Side-chain replacements in a minibinder against a Chryseobacterium artocarpi single-stranded DNA-binding protein

The surface covered by the binder consisted mostly of β-strands and adjoining loops of the target, the single-stranded DNA-binding protein of Chryseobacterium artocarpi. It presented a mixture of aromatic, small aliphatic, polar and charged side chains. All structures were modelled, and every effect on binding described here came from a computed interface score rather than from an experiment.

Target sequence: MNISGTLTRDAIVSTTPTGKEVVNFSIAVNDHYRDKDGNRVERTTFIDCAYWVTAKAAEWLVKGLYVQVFGDLSVRAWLDKDGKARAGINFHTWAIDPVGRFGKKEAQTVQASTAQTSKEPVTVGDDDNLPF

Starting binder, 75 residues: SEERLREIIREAVRDVLENYEVSNPDMAIYYVSDYLAEKHPDDWPDMSANIIADYLQYDPDVYDFIRDVLYELKQ

Predicted starting complex, target first:
């Protein structure tokens, strides 16, 4: 399965009690619908993603980056002990690509050559401040 | 440590069984991950309940341990 969205913050490397490293990040997935009056209504879904393959991915997964993630999505709903409805959205990520870039290699080249000053700027979106 | 992980998972499974009717590890994991995020946040720095649940679901040793504890304590 794949989904596309924009990172809401810089990815974080976290460690389990046994020392396993995960790159955790959240993406905003936007869509829209029309209400009963015909008005366009924007809707954003936030999905937490876990990437266990390598911690090095966090070096380029920065706030505002538009990515495609490949993995397994699971969604569950339950009632907690107080009777409150809870839901979990998990995306178990095994591959991550920048989306909307013709130069997928260019994005990787920019990350791999961070010391290089040739510009392949991240040029898009409302969230164009991508600090490295 | 693995010893610490097993300790807090057993604690979580016991709490889940005291408060919920849960018959399988797949359902237990969401209650367990919520418990771990709430009660042991220092063991899971910068990890939401969703990320903890992903770990519990996809690590076969951890998943098998949860299943085994779940069935042990339901007896």
């Amino acid at each position: 399965m794949n989904i596309s969205g924009t990172l809401t913050r810089d990815a974080i490397v976290s460690t389990t009690p046994t020392g396993k490293e995960v790159v955790n990040f959240s993406i905003a997935v936007n869509d829209h619908y029309r209400d009963k009056d015909g008005n366009r209504v924007e809707r954003t879904t936030f999905i937490d993603c876990a990437y266990w393959v390598t911690a090095k991915a966090a070096e380029w997964l920065v706030k505002g980056l538009y990515v495609q993630v490949f993995g397994d999505l699971s969604v569950r709903a339950w009632l907690d002990k107080d009777g409150k409805a809870r839901a979990g959205i998990n995306f178990h990520t095994w591959a991550i690509d920048p989306v909307g870039r013709f130069g997928k290699k260019e994005a990787q080249t920019v990350q791999a050559s961070t010391a290089q000053t040739s510009k392949e700027p991240v040029t898009v979106g409302d969230d164009d401040n991508l600090p490295f | 440590s693995e010893e610490r992980l097993r300790e807090i998972i057993r604690e979580a499974v016991r709490d889940v069984l005291e408060n919920y009717e849960v018959s399988n590890p797949d359902m237990a994991i969401y209650y367990v991950s919520d418990y771990l995020a709430e009660k042991h946040p220092d063991d899971w720095p910068d990890m939401s309940a969703n990320i903890i649940a992903d770990y519990l679901q996809y690590d076969p040793d951890v998943y098998d341990f949860i299943r085994d504890v779940l069935y042990e304590l339901k007896q």

Each candidate was made from, and compared with, the current lead, which at first was the starting design. Replacements always refer to the binder, and residues of the target are marked as such.

(1) D54A was far inferior by the score. In helix 3, D54 had lain against target A50 and H92 and formed hydrogen bonds with target W52 and H92. With alanine, no reliable binding arrangement emerged. A methyl group cannot accept hydrogen bonds, so the carboxylate probably served as an anchor.

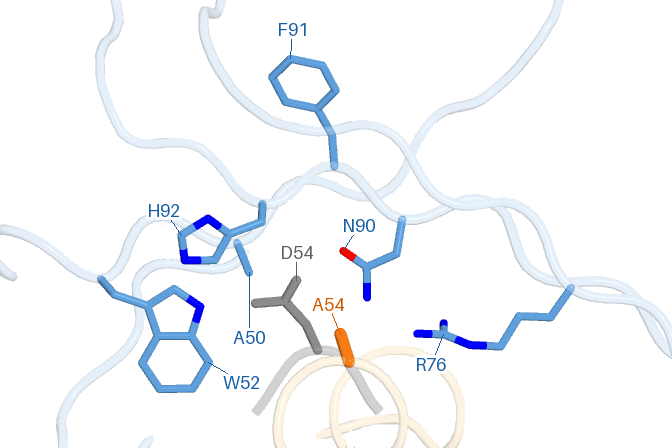
D54A near target A50, W52, N90 and H92, with the old side chain gray, the new one orange and target residues blue, as in all close-ups. Here and below, any dashes link polar atoms that lie close in one sampled model; the description keeps to bonds found in a majority of the models.

(2) D34E left predicted affinity essentially unchanged. The longer side chain, in helix 2, kept the salt bridge to target R86 and also reached target W78. The added contact brought no evident benefit, and the starting design remained the current lead.

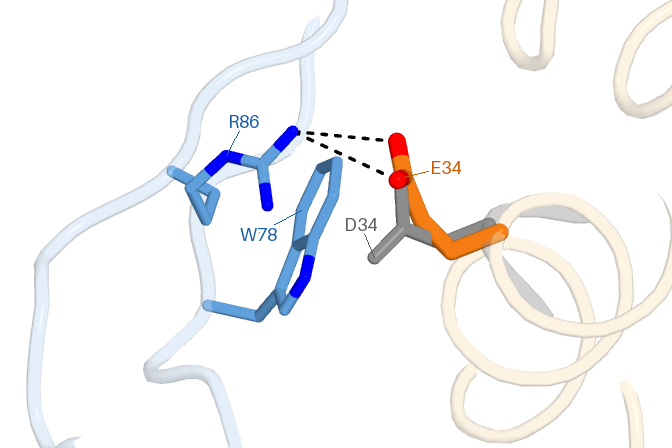
D34E with target W78 and R86.

(3) Y30S was expected to hurt binding severely. Y30, in helix 2, had rested against target R76 and W78 while hydrogen bonding to target S74 and N90. The serine variant could not be placed with confidence. Serine retains a hydroxyl, but presumably lacked both the reach and the ring surface needed here.

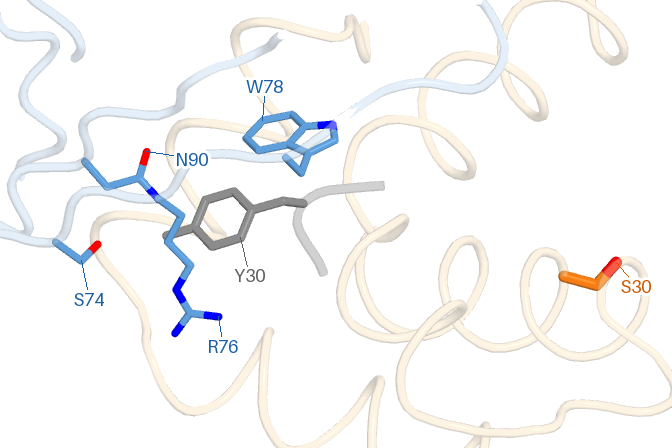
Y30S, laid onto the earlier design's pose, with target S74, R76, W78 and N90.

(4) With Y31F, predicted affinity was much lower. Y31, in helix 2, had lain against target W78, whereas phenylalanine gave no dependable model of the complex. Only a hydroxyl was removed, and it had no identified hydrogen bond to the target, so the contacts did not explain the loss.

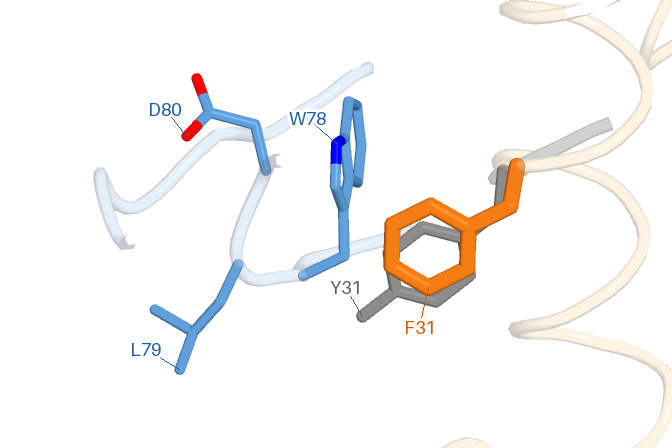
Y31F with target W78, L79 and D80.

(5) M27E+M47S was inferior by the score. Position 27, in helix 2, only grazed target R76 before and after. Loop residue M47 had covered target S14 and V22, while serine merely brushed S14. Nearby, the backbone hydrogen bonds from binder P45 to target S14 and from binder D46 to target N24 disappeared, as did the contact of binder I51 with target V22. This suggested a loosened loop, although the two replacements were not separated.

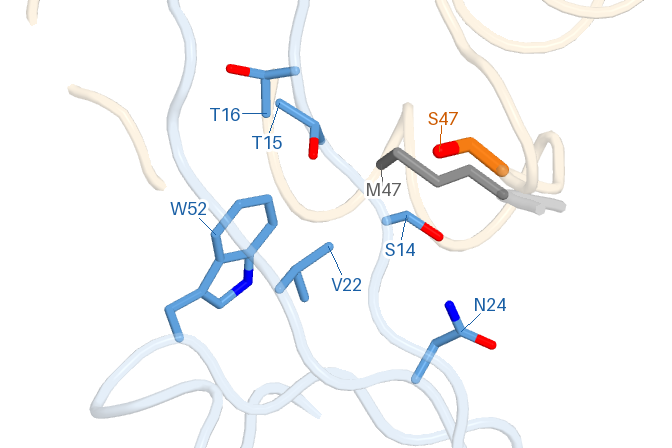
M47S with target S14, T16, V22 and N24.

(6) Y31I was expected to help, and this candidate became the current lead. Isoleucine preserved the contact with target W78. Binder D34 now touched W78 too, binder N50 met target I89, and a hydrogen bond to target S74 came from binder Q57 instead of Y30. Binder Y20 lost its packing against target K81. A compact, branched hydrophobic group may have fitted beside the tryptophan better than either aromatic ring.

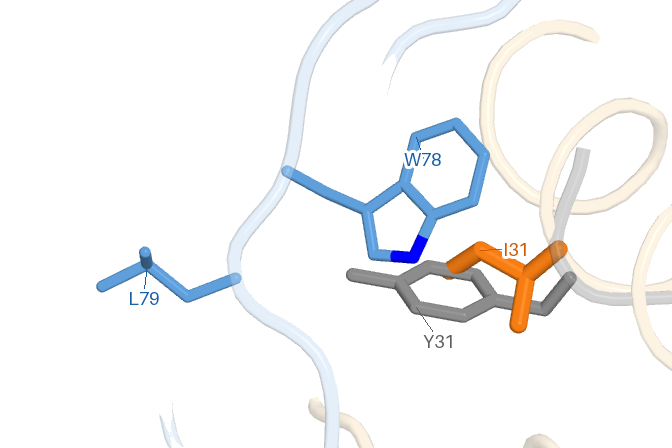
Y31I with target W78 and L79.

(7) Predicted affinity fell sharply with I51K. In helix 3, isoleucine had occupied a patch formed by target V22, N24 and A50. Lysine left V22 and hydrogen bonded to target N90, while binder Y30 lost its own bond to N90. Binder N50 and D54 also lost packing contacts. A charged group probably suited this partly nonpolar site poorly and disturbed its neighbours.

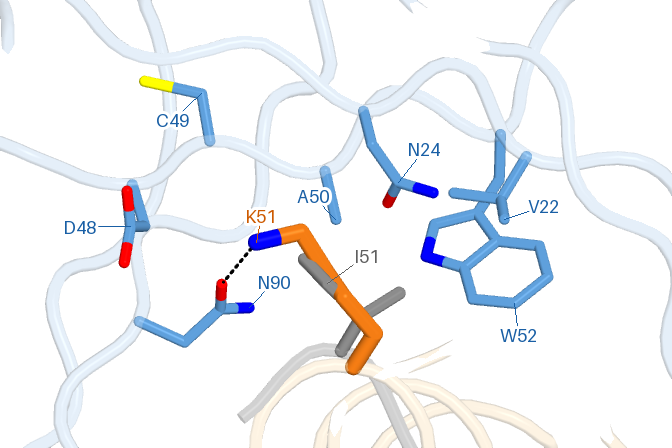
I51K with target V22, N24, A50 and N90.

(8) S1Y proved far inferior by the score. The N-terminal serine had formed a backbone-to-backbone hydrogen bond with target P17. Tyrosine lost this bond and only skimmed target T18, and binder L5, in helix 1, came away from both P17 and T18. The bulky ring may have displaced the start of the helix from this target loop.

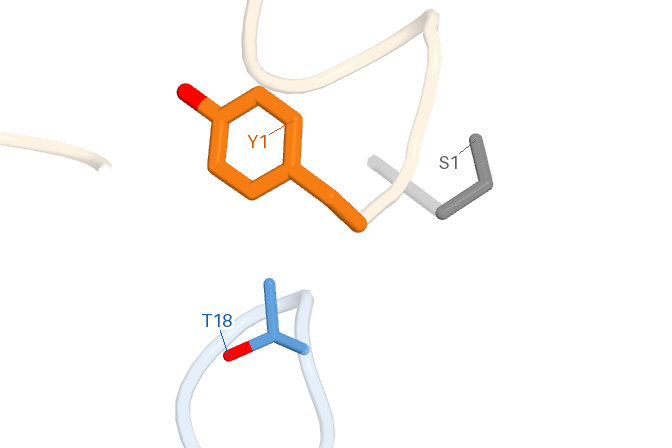
S1Y near target T18, with the old binder laid onto the new pose.

(9) Y20K lowered predicted affinity. In the current lead, this loop tyrosine lay against target W78 and D80 and hydrogen bonded to the backbone of target K81. Lysine bonded to the backbone of target L79 and D80 instead, but no longer reached W78. Binder Y30 lost contact with target G88, and binder N50 with target I89. The new polar bonds apparently did not compensate for the ring.

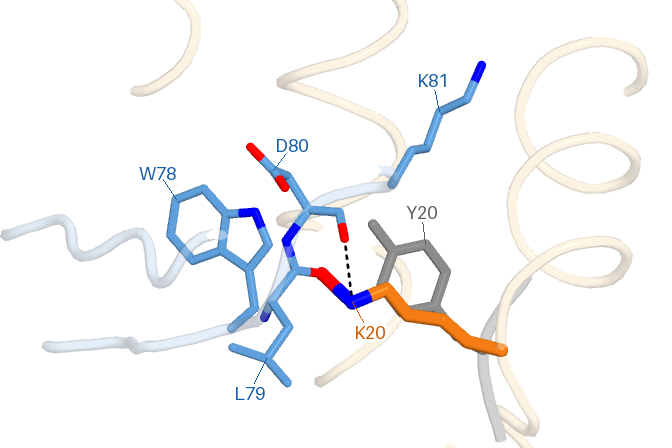
Y20K with target W78, L79, D80 and K81.

(10) D34E, now made alongside I31, was superior by the score and was carried forward. Both acids touched target W78 and formed the salt bridge with target R86, and the only gain was a distant contact between binder D46 and target I12. The local contacts did not reveal why the outcome differed from that of candidate 2.

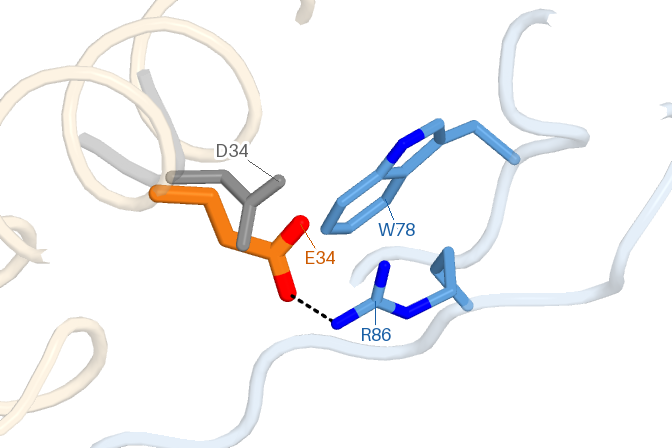
D34E with target W78 and R86.

(11) For S1Y+P45K, predicted affinity was far lower. Tyrosine rested against target P17 without the former backbone hydrogen bond, and binder L5 left target T18. At loop position 45, lysine lost the backbone bond to target S14 and scarcely reached target T15. Binder D46 also let go of target I12 and S14. Proline may have held this loop in shape, but S1Y had already been damaging alone, so the share of P45K remained unknown.

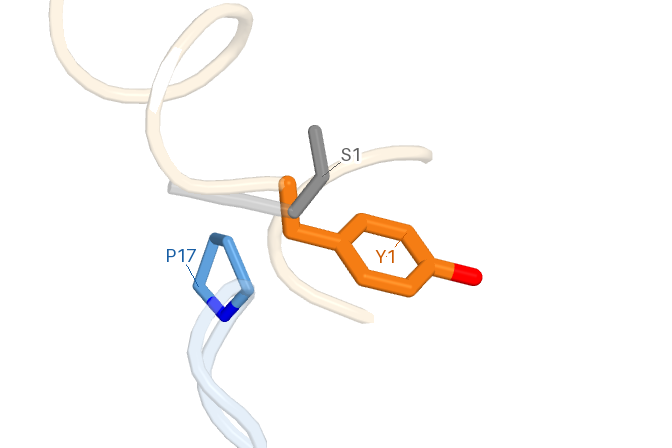
S1Y with target P17.

(12) L5M+E34D was expected to hurt. Methionine contacted target P17 and T18, as leucine had. Aspartate kept the salt bridge with target R86 but withdrew from target W78, which binder Y20 now touched. Either the more flexible methionine or the shorter acid could have contributed, and the current lead was retained.

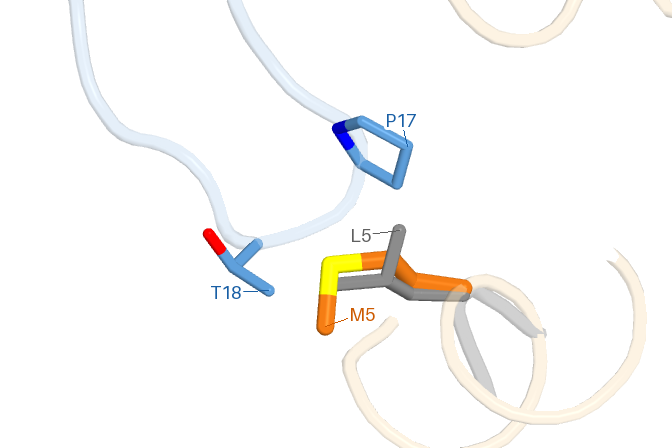
L5M with target P17 and T18.

(13) D26E made no appreciable difference to the score and was not kept. At this helix 2 position, aspartate and glutamate both made only glancing contact with target R76. The extra methylene did not bring about a salt bridge.

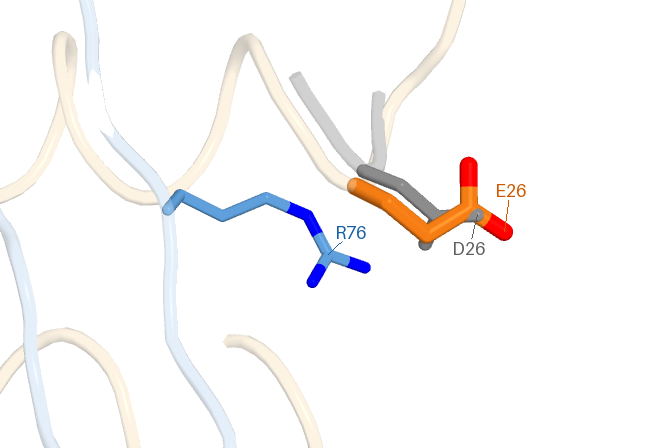
D26E with target R76.

(14) Predicted affinity was higher with D26E+M27E, which became the current lead. The backbone of binder E26 now hydrogen bonded to target R76, while position 27 still only grazed it. Binder Y20 regained target W78, and binder Y30 bonded to the backbone of target S74. Because D26E alone had been neutral, M27E appeared to matter, at least in combination. Added negative charge near the arginine or a small shift of helix 2 was plausible, but neither glutamate formed a salt bridge with it.

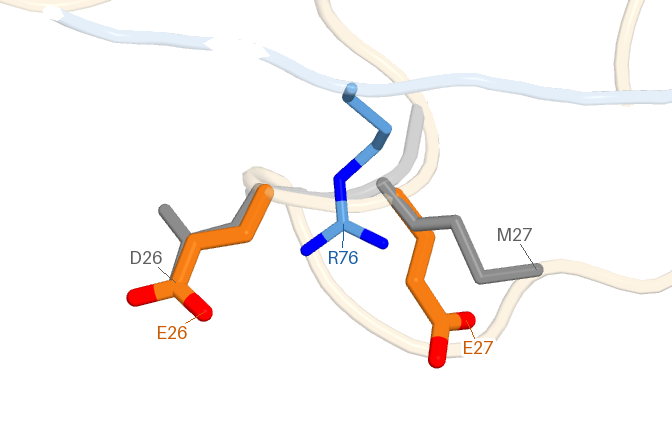
M27E and D26E with target R76.

(15) W44Q+D46F was expected to hurt greatly. Binder W44 had lain against target P17, whereas glutamine found no lasting partner. D46 had touched target I12 and made backbone hydrogen bonds with target S14 and N24; phenylalanine lay instead against target T16, V22 and W52. Binder L5, Y20 and Y30 each lost an interaction as well. The loop seemed to have been repositioned, and neither replacement could be blamed individually.

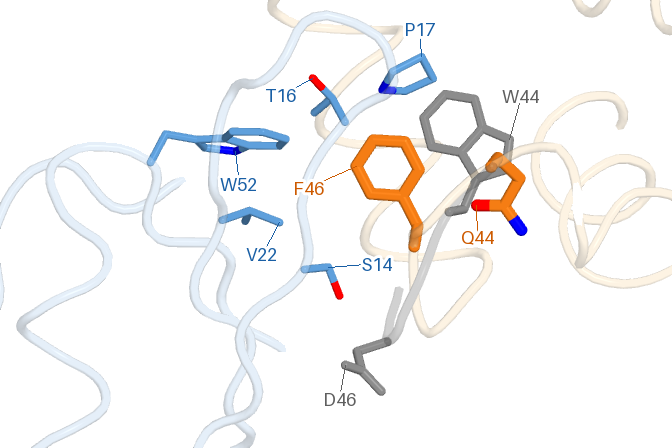
D46F and W44Q near target S14, T16, P17, V22 and W52, with the old binder laid onto the new pose.

(16) N50H gave a much lower predicted affinity. Like asparagine, histidine at this helix 3 position hydrogen bonded to target D48 and the backbone of target I89, but it lost the packing against I89. Binder I51 also lost contact with target D48, and binder D54 its bond to the backbone of target H92. The larger ring probably prevented the helix from seating as closely.

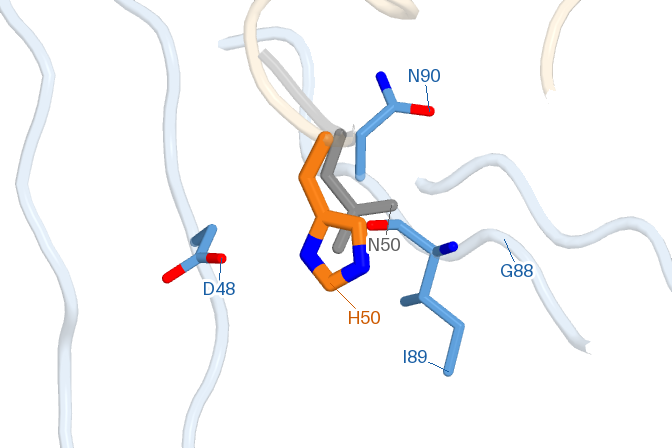
N50H with target D48, G88, I89 and N90.

(17) E34D scored about the same as the current lead, which kept its glutamate. Aspartate maintained both the contact with target W78 and the salt bridge to target R86. Taken with the earlier candidates, this indicated that any advantage of the longer acid depended on context.

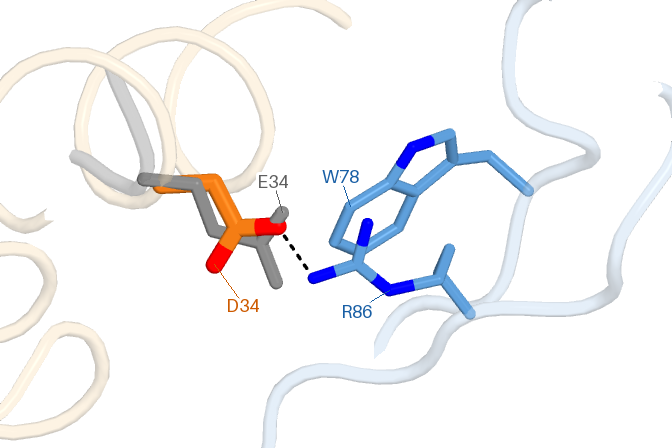
E34D with target W78 and R86.

(18) By the score, I31N was markedly inferior. Asparagine stayed against target W78 and even added a hydrogen bond to it. Since asparagine is of broadly similar size but polar, the result suggested that the site preferred a nonpolar group. The tyrosine and phenylalanine results implied that shape mattered too.

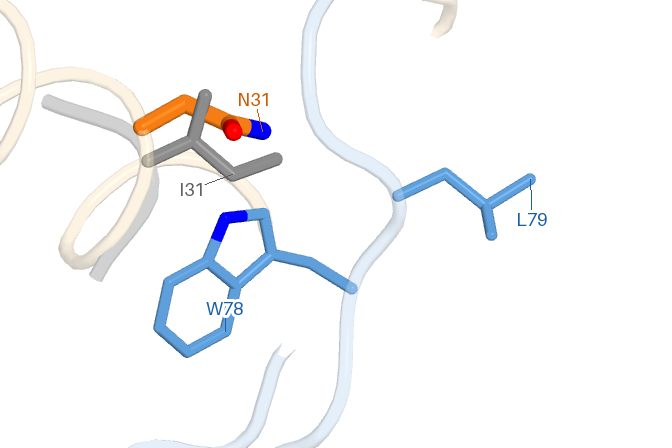
I31N with target W78 and L79.

(19) E27T was expected neither to help nor to hurt, and was not adopted. Threonine made fuller contact with target R76 and also met target W78, and binder Y20 touched target K81, but the backbone bond from binder E26 to R76 was lost. These changes may have offset each other, and a negative charge at position 27 appeared dispensable.

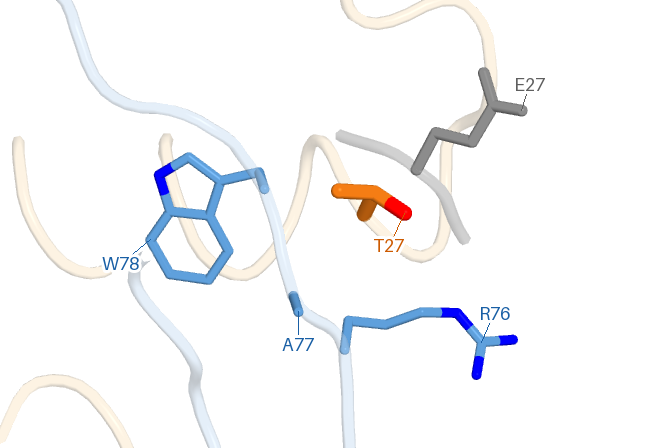
E27T with target R76, A77 and W78.

The best design overall was candidate 14, which carried D26E+M27E+Y31I+D34E relative to the start. It was far superior to the starting design by the score, and its interface was predicted with confidence.

Final sequence: SEERLREIIREAVRDVLENYEVSNPEEAIYIVSEYLAEKHPDDWPDMSANIIADYLQYDPDVYDFIRDVLYELKQ

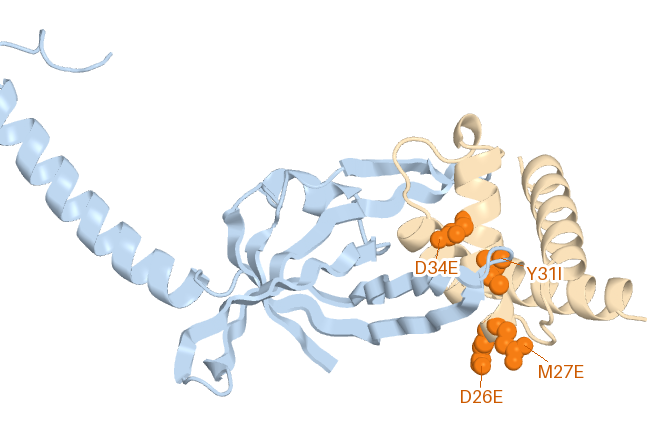
The whole final complex, with the target pale blue, the binder pale orange and side chains that differ from the start as orange spheres.

Around target R76 and W78, the predictions favored tyrosine at binder positions 20 and 30 and a compact, branched hydrophobic residue at 31. An acid at 34 paired with target R86, with glutamate matching or exceeding aspartate. Positions 26 and 27 were more permissive, although the two glutamates helped together. In helix 3, the predictions favored a small amide at 50 for target D48 and I89, a nonpolar side chain at 51 over target V22 and A50, and aspartate at 54 for target W52, N90 and H92.

Along the target segment from I12 to T18, they favored keeping the small S1 and leaving binder L5 and the loop from W44 to M47 intact, though the latter residues were changed only in paired replacements. The changes to avoid were added bulk at 1 or 50, lysine at 20 or 51, truncation at 30 or 54, and phenylalanine or asparagine at 31. New hydrogen bonds did not raise predicted affinity when they came at the expense of a close, nonpolar fit.